A binder for this site had to cover exposed β-strands on which hydrophobic side chains lay among polar and charged ones. Burying the former is generally favorable, but burying the latter costs them their water unless the binder offers new partners. The target was a glutaredoxin domain-containing protein from Aquimarina, and the binder was a helical miniprotein of 73 residues.

Target sequence: MKKTLYTFILLISYTLVAQEKPVRLVEEILKKRTILYVQNDTDSEKSVFLKVNPTGYRKSAQRPIIKKIPAKSKSQMLILIPLTDVESSYTYNLIVNDELETMQVDRSKGPKKEAPVSSIMRAEHIVFTKKDCKKCELLISKLQAKYIKFREVNIDTKNRYRDYLWELLDKDGYNKSMVAAPLGIISGKLYYPIDNLDGFVELASNKPK

Starting binder: SDEARKDLAFMAIQFYAYLIEEVRDGGGTNTEESLERKIREQEEYLREEFGVSDEELAEARREGEEIYRDLTA

Predicted starting complex, target first:
């Protein structure tokens, strides 16, 4: 009985292993160079736009690079050659073309343009929720009880808020294919996971909306 | 940082303008309409958050078009 329970707990723990972003920058560090690739683990070709901002490397390919990356493949993007006796580092931006965004369908019929998601996140408190999320319901109830203004965004379906949420998660180094709800935005900052609901509510009550 | 977000928005405009040229040449999987909508979202963000001028926004579009011509010449 006890040993069966422990085995079940261990199996559940293994299912929480982190997963990598399906289209991502991958590096190969060699003795005298670093090669940057884009890995596409999806079933479709992806167009990508890469910009690298290197420091401590030979002056070379600073140009933005646009390439099509075939399904289930890795393509070389850039070679970085470090300078001798200098610390080297780089930052990068990688944009992946994704056509499966929530549509703003009747735009040609004169719908009002919405503000960029980043602007809304700086101006508003946001709570990201999923279907059948008791913790989400509890958090929302606590925020409402304190008359805290917030925007609720469901992320079970694709929309531009969910897409931007994943951009933020990627920049933060989150390397799993799924994320637990709720997540929150206060003053443009992303909070995840939210383990202390009362702490999140108090933080939101102390920040201008 | 604010500078990083501004750079990303300009990159996005360049990228989507590049992709519009590809669609016009019969390539790609997007529609011109959806790409133009994505550009306009970034332009509005840049105007509102950073006060970017219409001339700077037009230049970003032209830069994307130039990248396409350079890579497909």
């Amino acid at each position: 009985m006890k040993k069966t329970l422990y085995t079940f707990i261990l199996l559940i723990s293994y299912t929480l292993v982190a997963q990598e972003k399906p289209v991502r920058l991958v590096e190969e560090i060699l003795k005298k160079r670093t090669i940057l690739y884009v890995q596409n683990d999806t079933d479709s070709e992806k167009s990508v736009f890469l910009k690298v901002n290197p420091t401590g490397y030979r002056k070379s390919a600073q140009r933005p690079i646009i390439k099509k990356i075939p399904a289930k493949s890795k393509s070389q993007m850039l070679i970085l050659i470090p300078l001798t006796d200098v610390e080297s580092s780089y930052t990068y931006n990688l944009i992946v073309n994704d056509e499966l965004e929530t549509m703003q369908v009747d735009r040609s019929k004169g719908p009002k343009k919405e503000a960029p998601v980043s602007s809304i996140m700086r101006a508003e408190h946001i709570v990201f929720t999923k279907k059948d999320c008791k913790k989400c319901e509890l958090l929302i109830s606590k925020l409402q009880a304190k008359y805290i203004k917030f925007r609720e965004v469901n992320i079970d379906t694709k929309n531009r808020y969910r897409d931007y949420l994943w951009e933020l998660l990627d920049k933060d180094g989150y390397n799993k294919s799924m994320v637990a709800a709720p997540l929150g935005i206060i003053s443009g900052k992303l909070y995840y996971p939210i383990d202390n609901l009362d702490g999140f509510v108090e933080l939101a009550s102390n920040k201008p909306k | 940082s604010d500078e990083a977000r501004k750079d990303l928005a300009f990159m996005a405009i360049q990228f989507y303008a590049y992709l519009i040229e590809e669609v016009r040449d019969g390539g790609g999987t997007n529609t011109e309409e959806s790409l133009e909508r994505k550009i306009r979202e970034q332009e509005e963000y840049l105007r509102e958050e950073f006060g970017v001028s219409d001339e700077e926004l037009a230049e970003a579009r032209r830069e994307g078009e130039e990248i396409y011509r350079d890579l497909t010449a």

All structures and effects described here were computed, and none was confirmed by experiment.

In the starting model, the binder's first helix lay across the strands. Its Leu8 and Met11 packed against the target's Asn93 and Ile95, its Phe15 and Tyr18 met the target's Ile66, and its Glu22 formed a salt bridge with the target's Lys68. Each trial made substitutions in the reference, meaning the best design so far, and was compared with it.

Trial 1 changed Gln14 to Met in the first helix, and predicted affinity fell. The glutamine had only grazed the target's Phe49, whereas methionine packed against both Phe49 and Pro64, a reasonable match for a nonpolar side chain. However, the binder shifted. It gained contacts with the target's Asp98 and Leu100, but its Met11 left the target's Ile95 and its Asn30 lost a hydrogen bond to the target's Asn97. Those losses may have outweighed the new packing, and the starting design remained the reference.

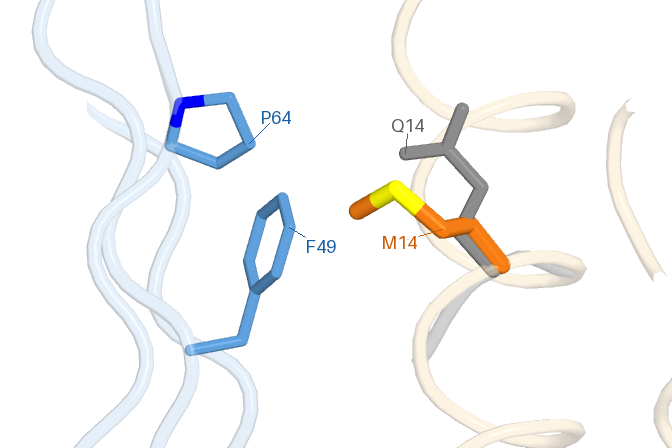
Gln14 to Met beside the target's Phe49 and Pro64, with the old side chain in gray, the new one in orange and target residues in blue. In every panel, a dashed line is a polar contact in that particular model; the description keeps to bonds found in a majority of the models.

Trial 2 combined Phe15 to Ile, Arg40 to Glu, Glu44 to Leu and Glu48 to Gln, and the variant scored far below the reference. It could not be placed on the target with confidence. Phe15 had sat at the center of the interface, against the target's Ser47, Val48, Phe49, Ile66, Ile95 and Asn97, while the other three positions, in the second helix, had no lasting contacts. Losing the ring was therefore the likeliest cause, although it was not tested separately.

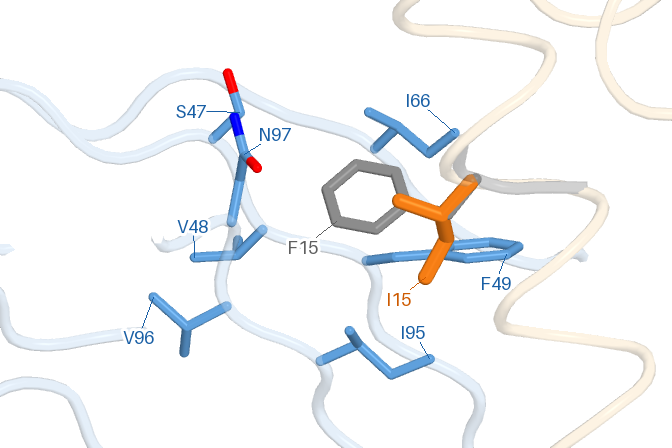
Phe15 to Ile, overlaid on the reference pose among the target's Ser47, Val48, Phe49, Ile66, Ile95 and Asn97.

Trial 3 brought together Met11 to Ala, Gln14 to Met, Thr29 to Arg and Leu71 to Gln, for a predicted gain. Met11 had spread over the target's Phe49, Leu50, Lys51, Asn93 and Ile95, and alanine kept only Phe49. Met14 again packed on the target's Phe49 and Pro64. In the binder's loop, Arg29 gave up threonine's hydrogen bond to the target's Glu99 and only brushed that residue and Met103. In the third helix, Gln71 replaced a glancing contact with the target's Ile66 by a hydrogen bond to its backbone, and the binder's Asp70 gained a salt bridge with the target's Arg63 as the pose adjusted.

Since Met14 alone had scored lower, the gain depended on at least one of its companions. A smaller residue at position 11 may have let the helix settle differently, but no substitution could be credited individually. All four were carried into the new reference.

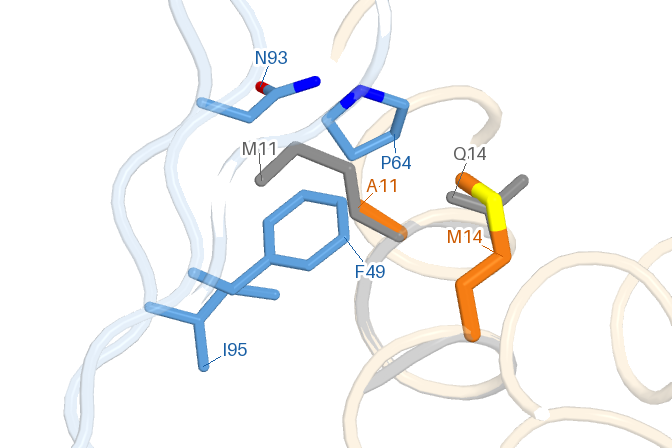
Met11 to Ala and Gln14 to Met, with the target's Phe49, Pro64, Asn93 and Ile95.

Trial 4 changed Phe15 to Tyr, which was expected to reduce affinity. Tyrosine preserved most of the ring's packing and added hydrogen bonds to the target's Ser47, including its backbone, with some movement of the binder. A buried hydroxyl must repay the cost of leaving water, and these bonds may not have done so. Phenylalanine was retained.

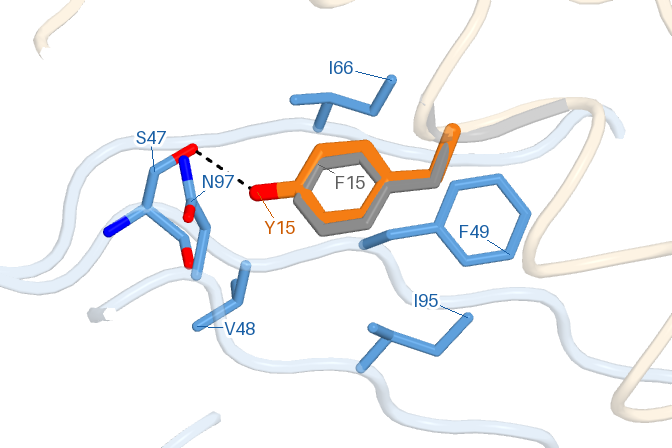
Phe15 to Tyr among the target's Ser47, Val48, Phe49, Ile66, Ile95 and Asn97.

In trial 5, Ala11 to Arg and Glu32 to Gln together produced a large predicted loss. No reliable pose emerged. Ala11 had rested against the target's Phe49, while Glu32 in the second helix had no regular partner. A long, positive side chain at position 11 could have crowded the interface and been repelled by the target's nearby Lys51, making arginine the stronger suspect. Neither substitution was kept.

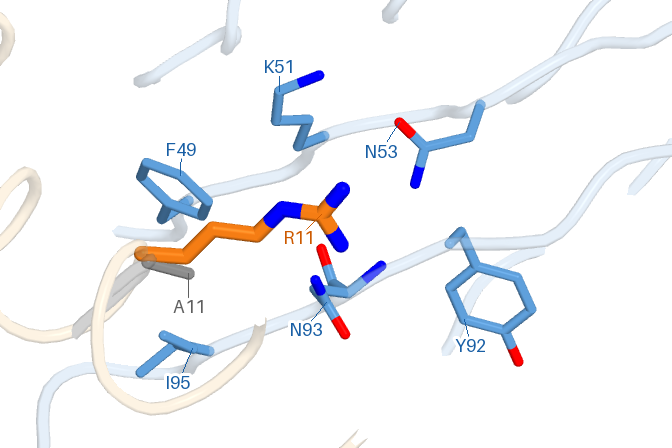
Ala11 to Arg, overlaid on the reference pose near the target's Phe49, Lys51, Asn53, Asn93 and Ile95.

Trial 6 tested Phe15 to Leu alone, and the variant was predicted to bind much worse. The well-defined pose was lost. Leucine is hydrophobic and suits a helix, so hydrophobicity alone was apparently insufficient. Its shorter, branched side chain probably could not span the surface from the target's Ser47 to Ile95 as the flat ring had.

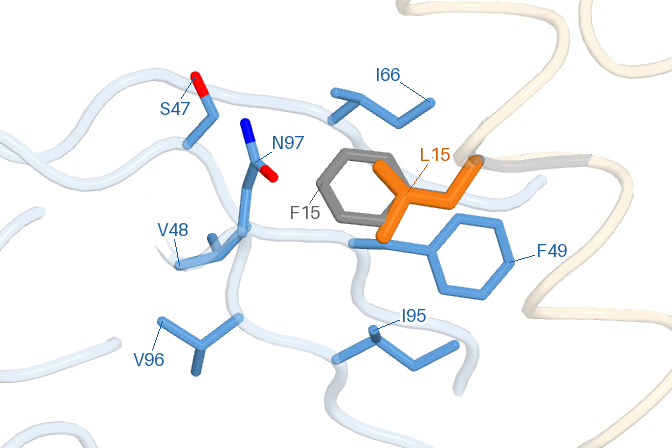
Phe15 to Leu, overlaid on the reference pose among the target's Ser47, Phe49, Ile66, Ile95 and Asn97.

Trial 7 changed Glu33 to Asp and left predicted affinity essentially unchanged. The pose moved somewhat, but neither side chain at this second-helix position engaged the target, and the charge was conserved. The reference stayed as it was.

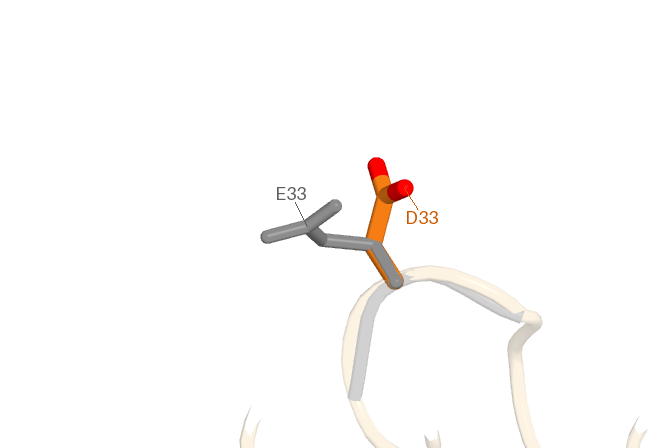
Glu33 to Asp, with no target residue close enough to be drawn.

Trial 8 paired Arg37 to Glu with Gln71 back to Leu, and predicted affinity fell sharply. Position 37, in the second helix, had no persistent contact with either charge. Leu71 packed on the target's Ile66 but could not supply glutamine's hydrogen bond to that backbone. This suggested that the polar contact was worth more than the packing, although the charge reversal might also have contributed. Arg37 and Gln71 stayed.

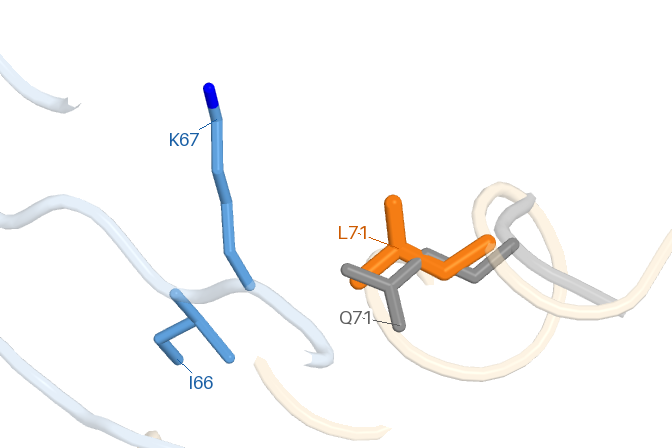
Gln71 to Leu beside the target's Ile66 and Lys67.

Trial 9 introduced Leu8 to Phe, Tyr18 to Val, Arg29 to Lys and Asp70 to Glu, and scored below the reference. Phe8 kept leucine's contact with the target's Ile95 but lost Asn93. Val18 still met the target's Ile66, and Glu70 preserved the salt bridge with its Arg63. Lys29 formed a salt bridge with the target's Glu99 and both packed against and hydrogen-bonded to Thr102, while the binder's Arg37 paired with the target's Glu101. These exposed interactions, which compete with water, may have been worth less than the packing altered in the first helix. The set was dropped.

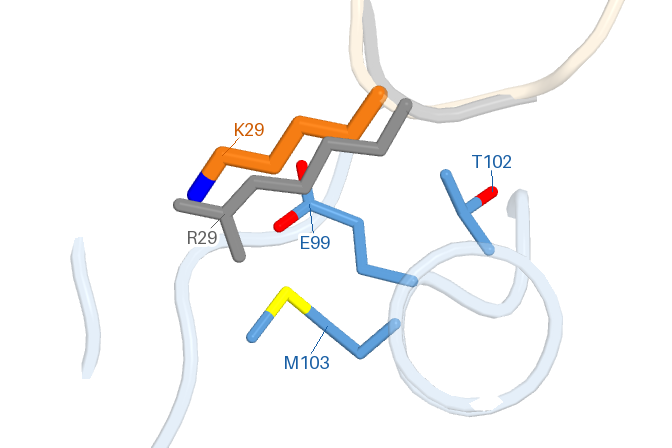
Arg29 to Lys with the target's Glu99, Thr102 and Met103.

Trial 10 combined Phe15 to Leu with Asp70 to Trp, and was expected to reduce affinity greatly. The complex again had no dependable geometry. Tryptophan removed the charge that had paired with the target's Arg63, but Leu15 had been enough to cause such a loss by itself, so little could be learned about position 70.

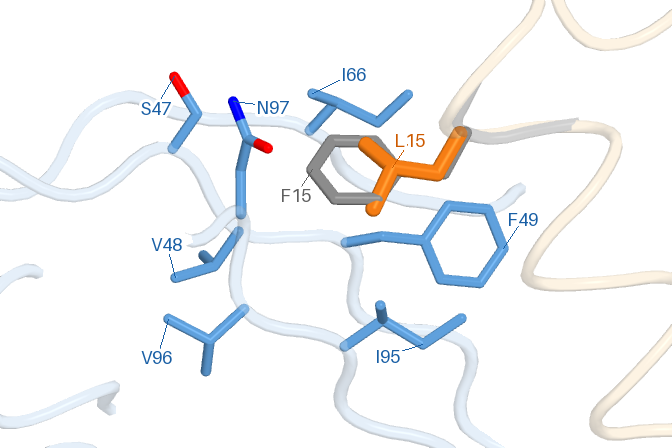
Phe15 to Leu, overlaid on the reference pose near the target's Val48, Phe49, Ile66 and Ile95.

Trial 11 changed Phe15 to Met, and the variant scored well below the reference. Methionine reached most of the ring's partners, but it lost the target's Ile95 and touched Leu100 instead, with the binder in a different pose. A flexible chain seemed unable to hold the arrangement that a rigid ring supported, and Phe15 remained.

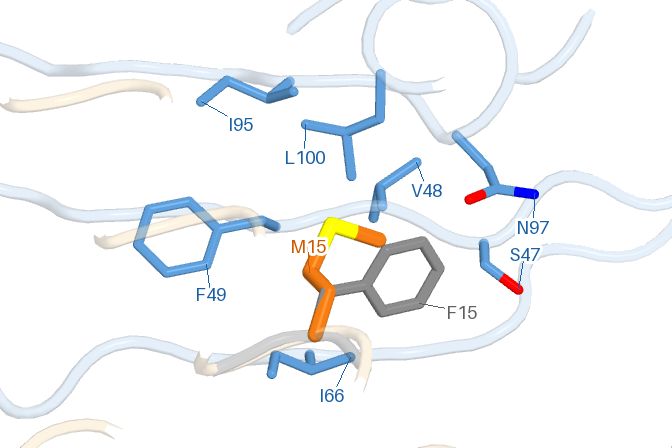
Phe15 to Met with the target's Ser47, Phe49, Ile66, Ile95, Asn97 and Leu100.

Trial 12 made the substitutions Tyr18 to Leu, Leu19 to Phe, Glu33 to Arg and Glu66 to Gln, with a large predicted loss. The binder docked differently. Leu18 lay against the target's Lys68 instead of Ile66, and Phe19 contacted the target's Asn97 as leucine had. Binder positions 33 and 66 stayed out of contact. Reshaping two neighbors on the binding helix plausibly disturbed the fit, but their effects could not be separated, and nothing was carried forward.

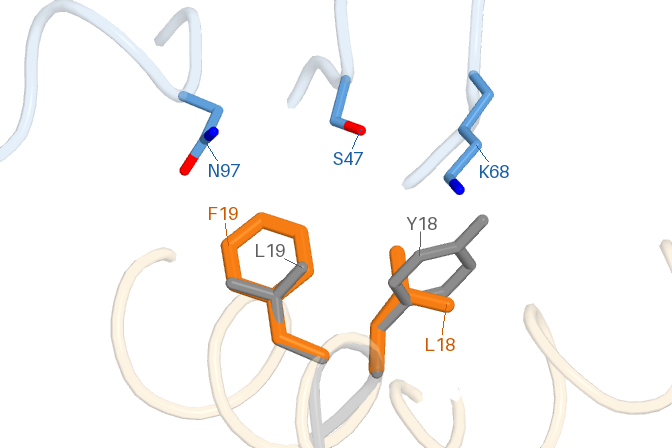
Tyr18 to Leu and Leu19 to Phe, with the target's Ser47, Lys68 and Asn97.

Trial 13 changed Ala11 to Ser, and predicted affinity rose. Serine kept the contact with the target's Phe49 and added a hydrogen bond to its Asn93. With a shift in pose, the binder's Asp7, one helical turn away, also gained a hydrogen bond to that asparagine and a salt bridge with the target's Lys51. Position 11 lay where the hydrophobic patch met polar residues, and a small hydroxyl-bearing side chain appeared to suit both. This single substitution gave the new reference.

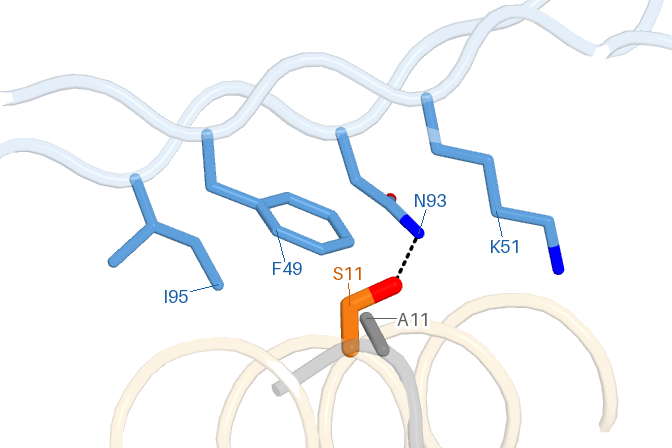
Ala11 to Ser with the target's Phe49, Lys51, Asn93 and Ile95.

In trial 14, Asp7 to Glu and Phe15 to Ile gave a variant predicted to bind far worse. Its position on the target was unresolved. Asp7 had engaged the target's Lys51, Asn53 and Asn93, and a longer side chain might have fitted them poorly. Yet the result matched the other variants with isoleucine or leucine at position 15, so the missing ring was a sufficient explanation. Both were discarded.

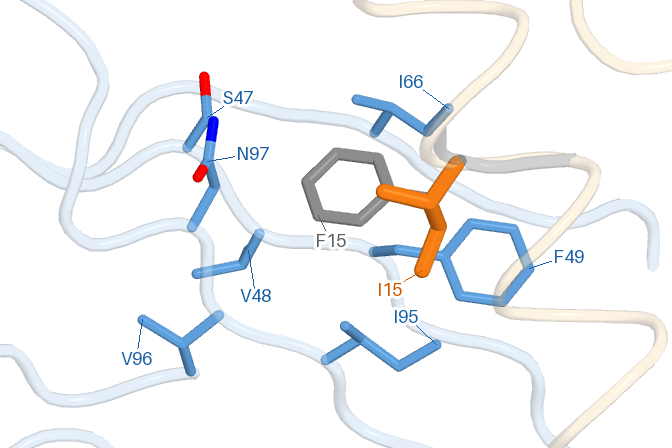
Phe15 to Ile, overlaid on the reference pose near the target's Ser47, Phe49, Ile66 and Ile95.

Trial 15 paired Phe15 to Tyr with Arg29 to His, and scored about level with the reference. Tyrosine kept most of the central packing and hydrogen-bonded to the target's Ser47 and the Val48 backbone. His29 only skimmed the target's Asn97, whereas arginine had rested on Glu99. The contrast with trial 4 could have come from the added backbone bond, from His29 or from Ser11. An aromatic replacement was thus tolerable in this setting, but the reference did not change.

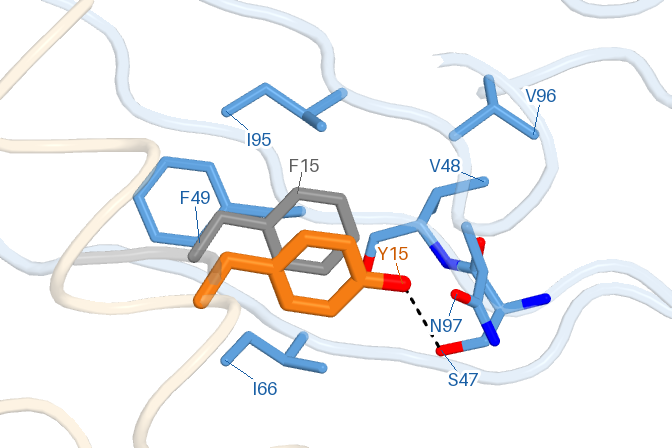
Phe15 to Tyr with the target's Ser47, Val48, Phe49, Ile66, Ile95 and Asn97.

Trial 16 tested Tyr18 to Val alone, and the result was a predicted loss. Both residues packed on the target's Ile66, but valine offers less surface and is less favorable in a helix. Either property could have explained the decline, and this substitution may also have contributed to the loss in trial 9. Tyr18 was kept.

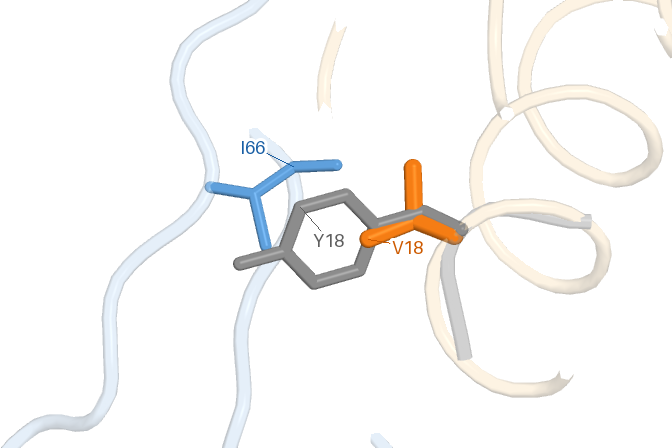
Tyr18 to Val beside the target's Ile66.

Trial 17 combined Glu33 to Gln with Arg40 to Glu, and the pair was expected to enhance affinity. Neither second-helix position held a stable contact with the target before or after, so the contacts did not explain the gain. The pose shifted, and an indirect effect of the altered surface charge was possible. Both substitutions entered the reference.

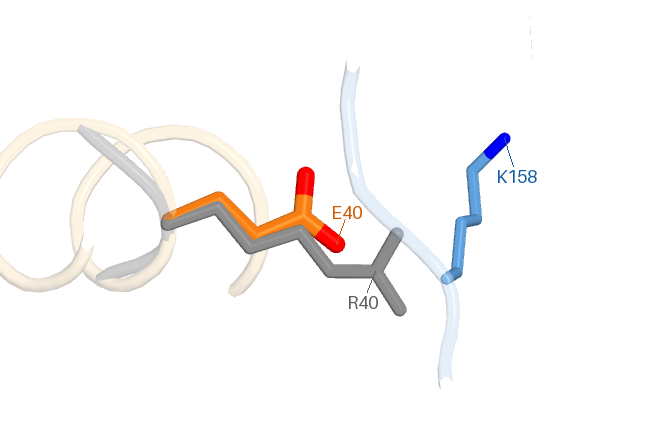
Arg40 to Glu, shown with the target's Lys158.

Trial 18 changed Arg29 to Gln and Asn30 to Asp in the loop, and predicted affinity fell. Gln29 removed a positive charge that had come close to the target's Lys46, but found no partner of its own. Asp30 kept the hydrogen bond to the target's Asn97. Because Asp98 and Glu99 follow that residue in the target, a more negative binder loop may have been repelled. The pair was not adopted.

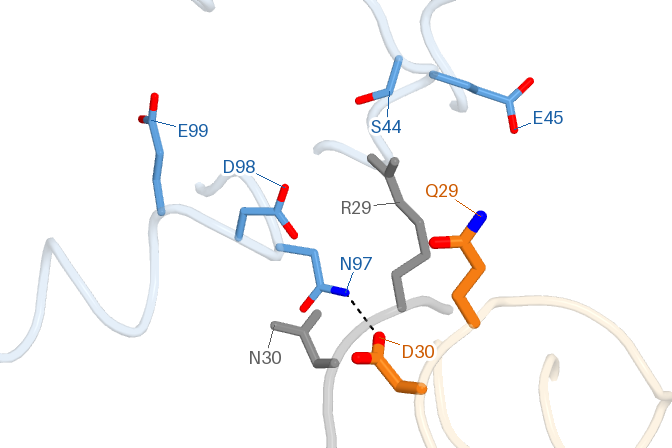
Arg29 to Gln and Asn30 to Asp, with the target's Ser44, Glu45, Asn97, Asp98 and Glu99.

The best design overall came from trial 17. It scored far above the start and had a confidently predicted interface, carrying Met11 to Ser, Gln14 to Met, Thr29 to Arg, Glu33 to Gln, Arg40 to Glu and Leu71 to Gln.

Final binder: SDEARKDLAFSAIMFYAYLIEEVRDGGGRNTEQSLERKIEEQEEYLREEFGVSDEELAEARREGEEIYRDQTA

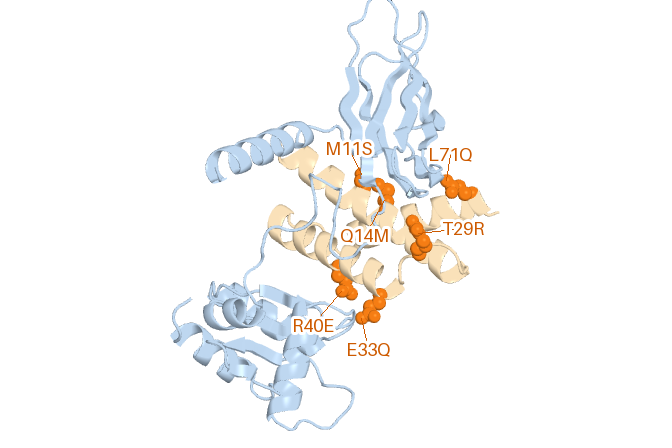
The final complex, with the target in pale blue, the binder in pale orange and side chains that differ from the start as orange spheres.

Above all, the predictions favored an aromatic ring at binder position 15, preferably phenylalanine, covering the target's surface around Phe49, Ile66 and Ile95. Beside it, they preferred the large Tyr18 on the target's Ile66 and a small, polar Ser11 that bonded to the target's Asn93, with Asp7 nearby to meet the target's Lys51. The binder's Leu8, Met14, Leu19 and Ile67 completed the packing, although Met14 appeared in a gain only alongside other substitutions.

At the rim, the favored design matched polar groups to their partners: Glu22 to the target's Lys68, Asn30 to its Asn97, Asp70 to its Arg63 and Gln71 to its Ile66 backbone. The individual worth of these pairings was not isolated. The predictions argued most clearly against nonaromatic residues at position 15 and valine at 18, and more tentatively against arginine at 11, leucine at 71 and added negative charge in the loop. Extra hydrogen bonds or salt bridges did not ensure a predicted gain, and appeared most useful when the central packing stayed intact.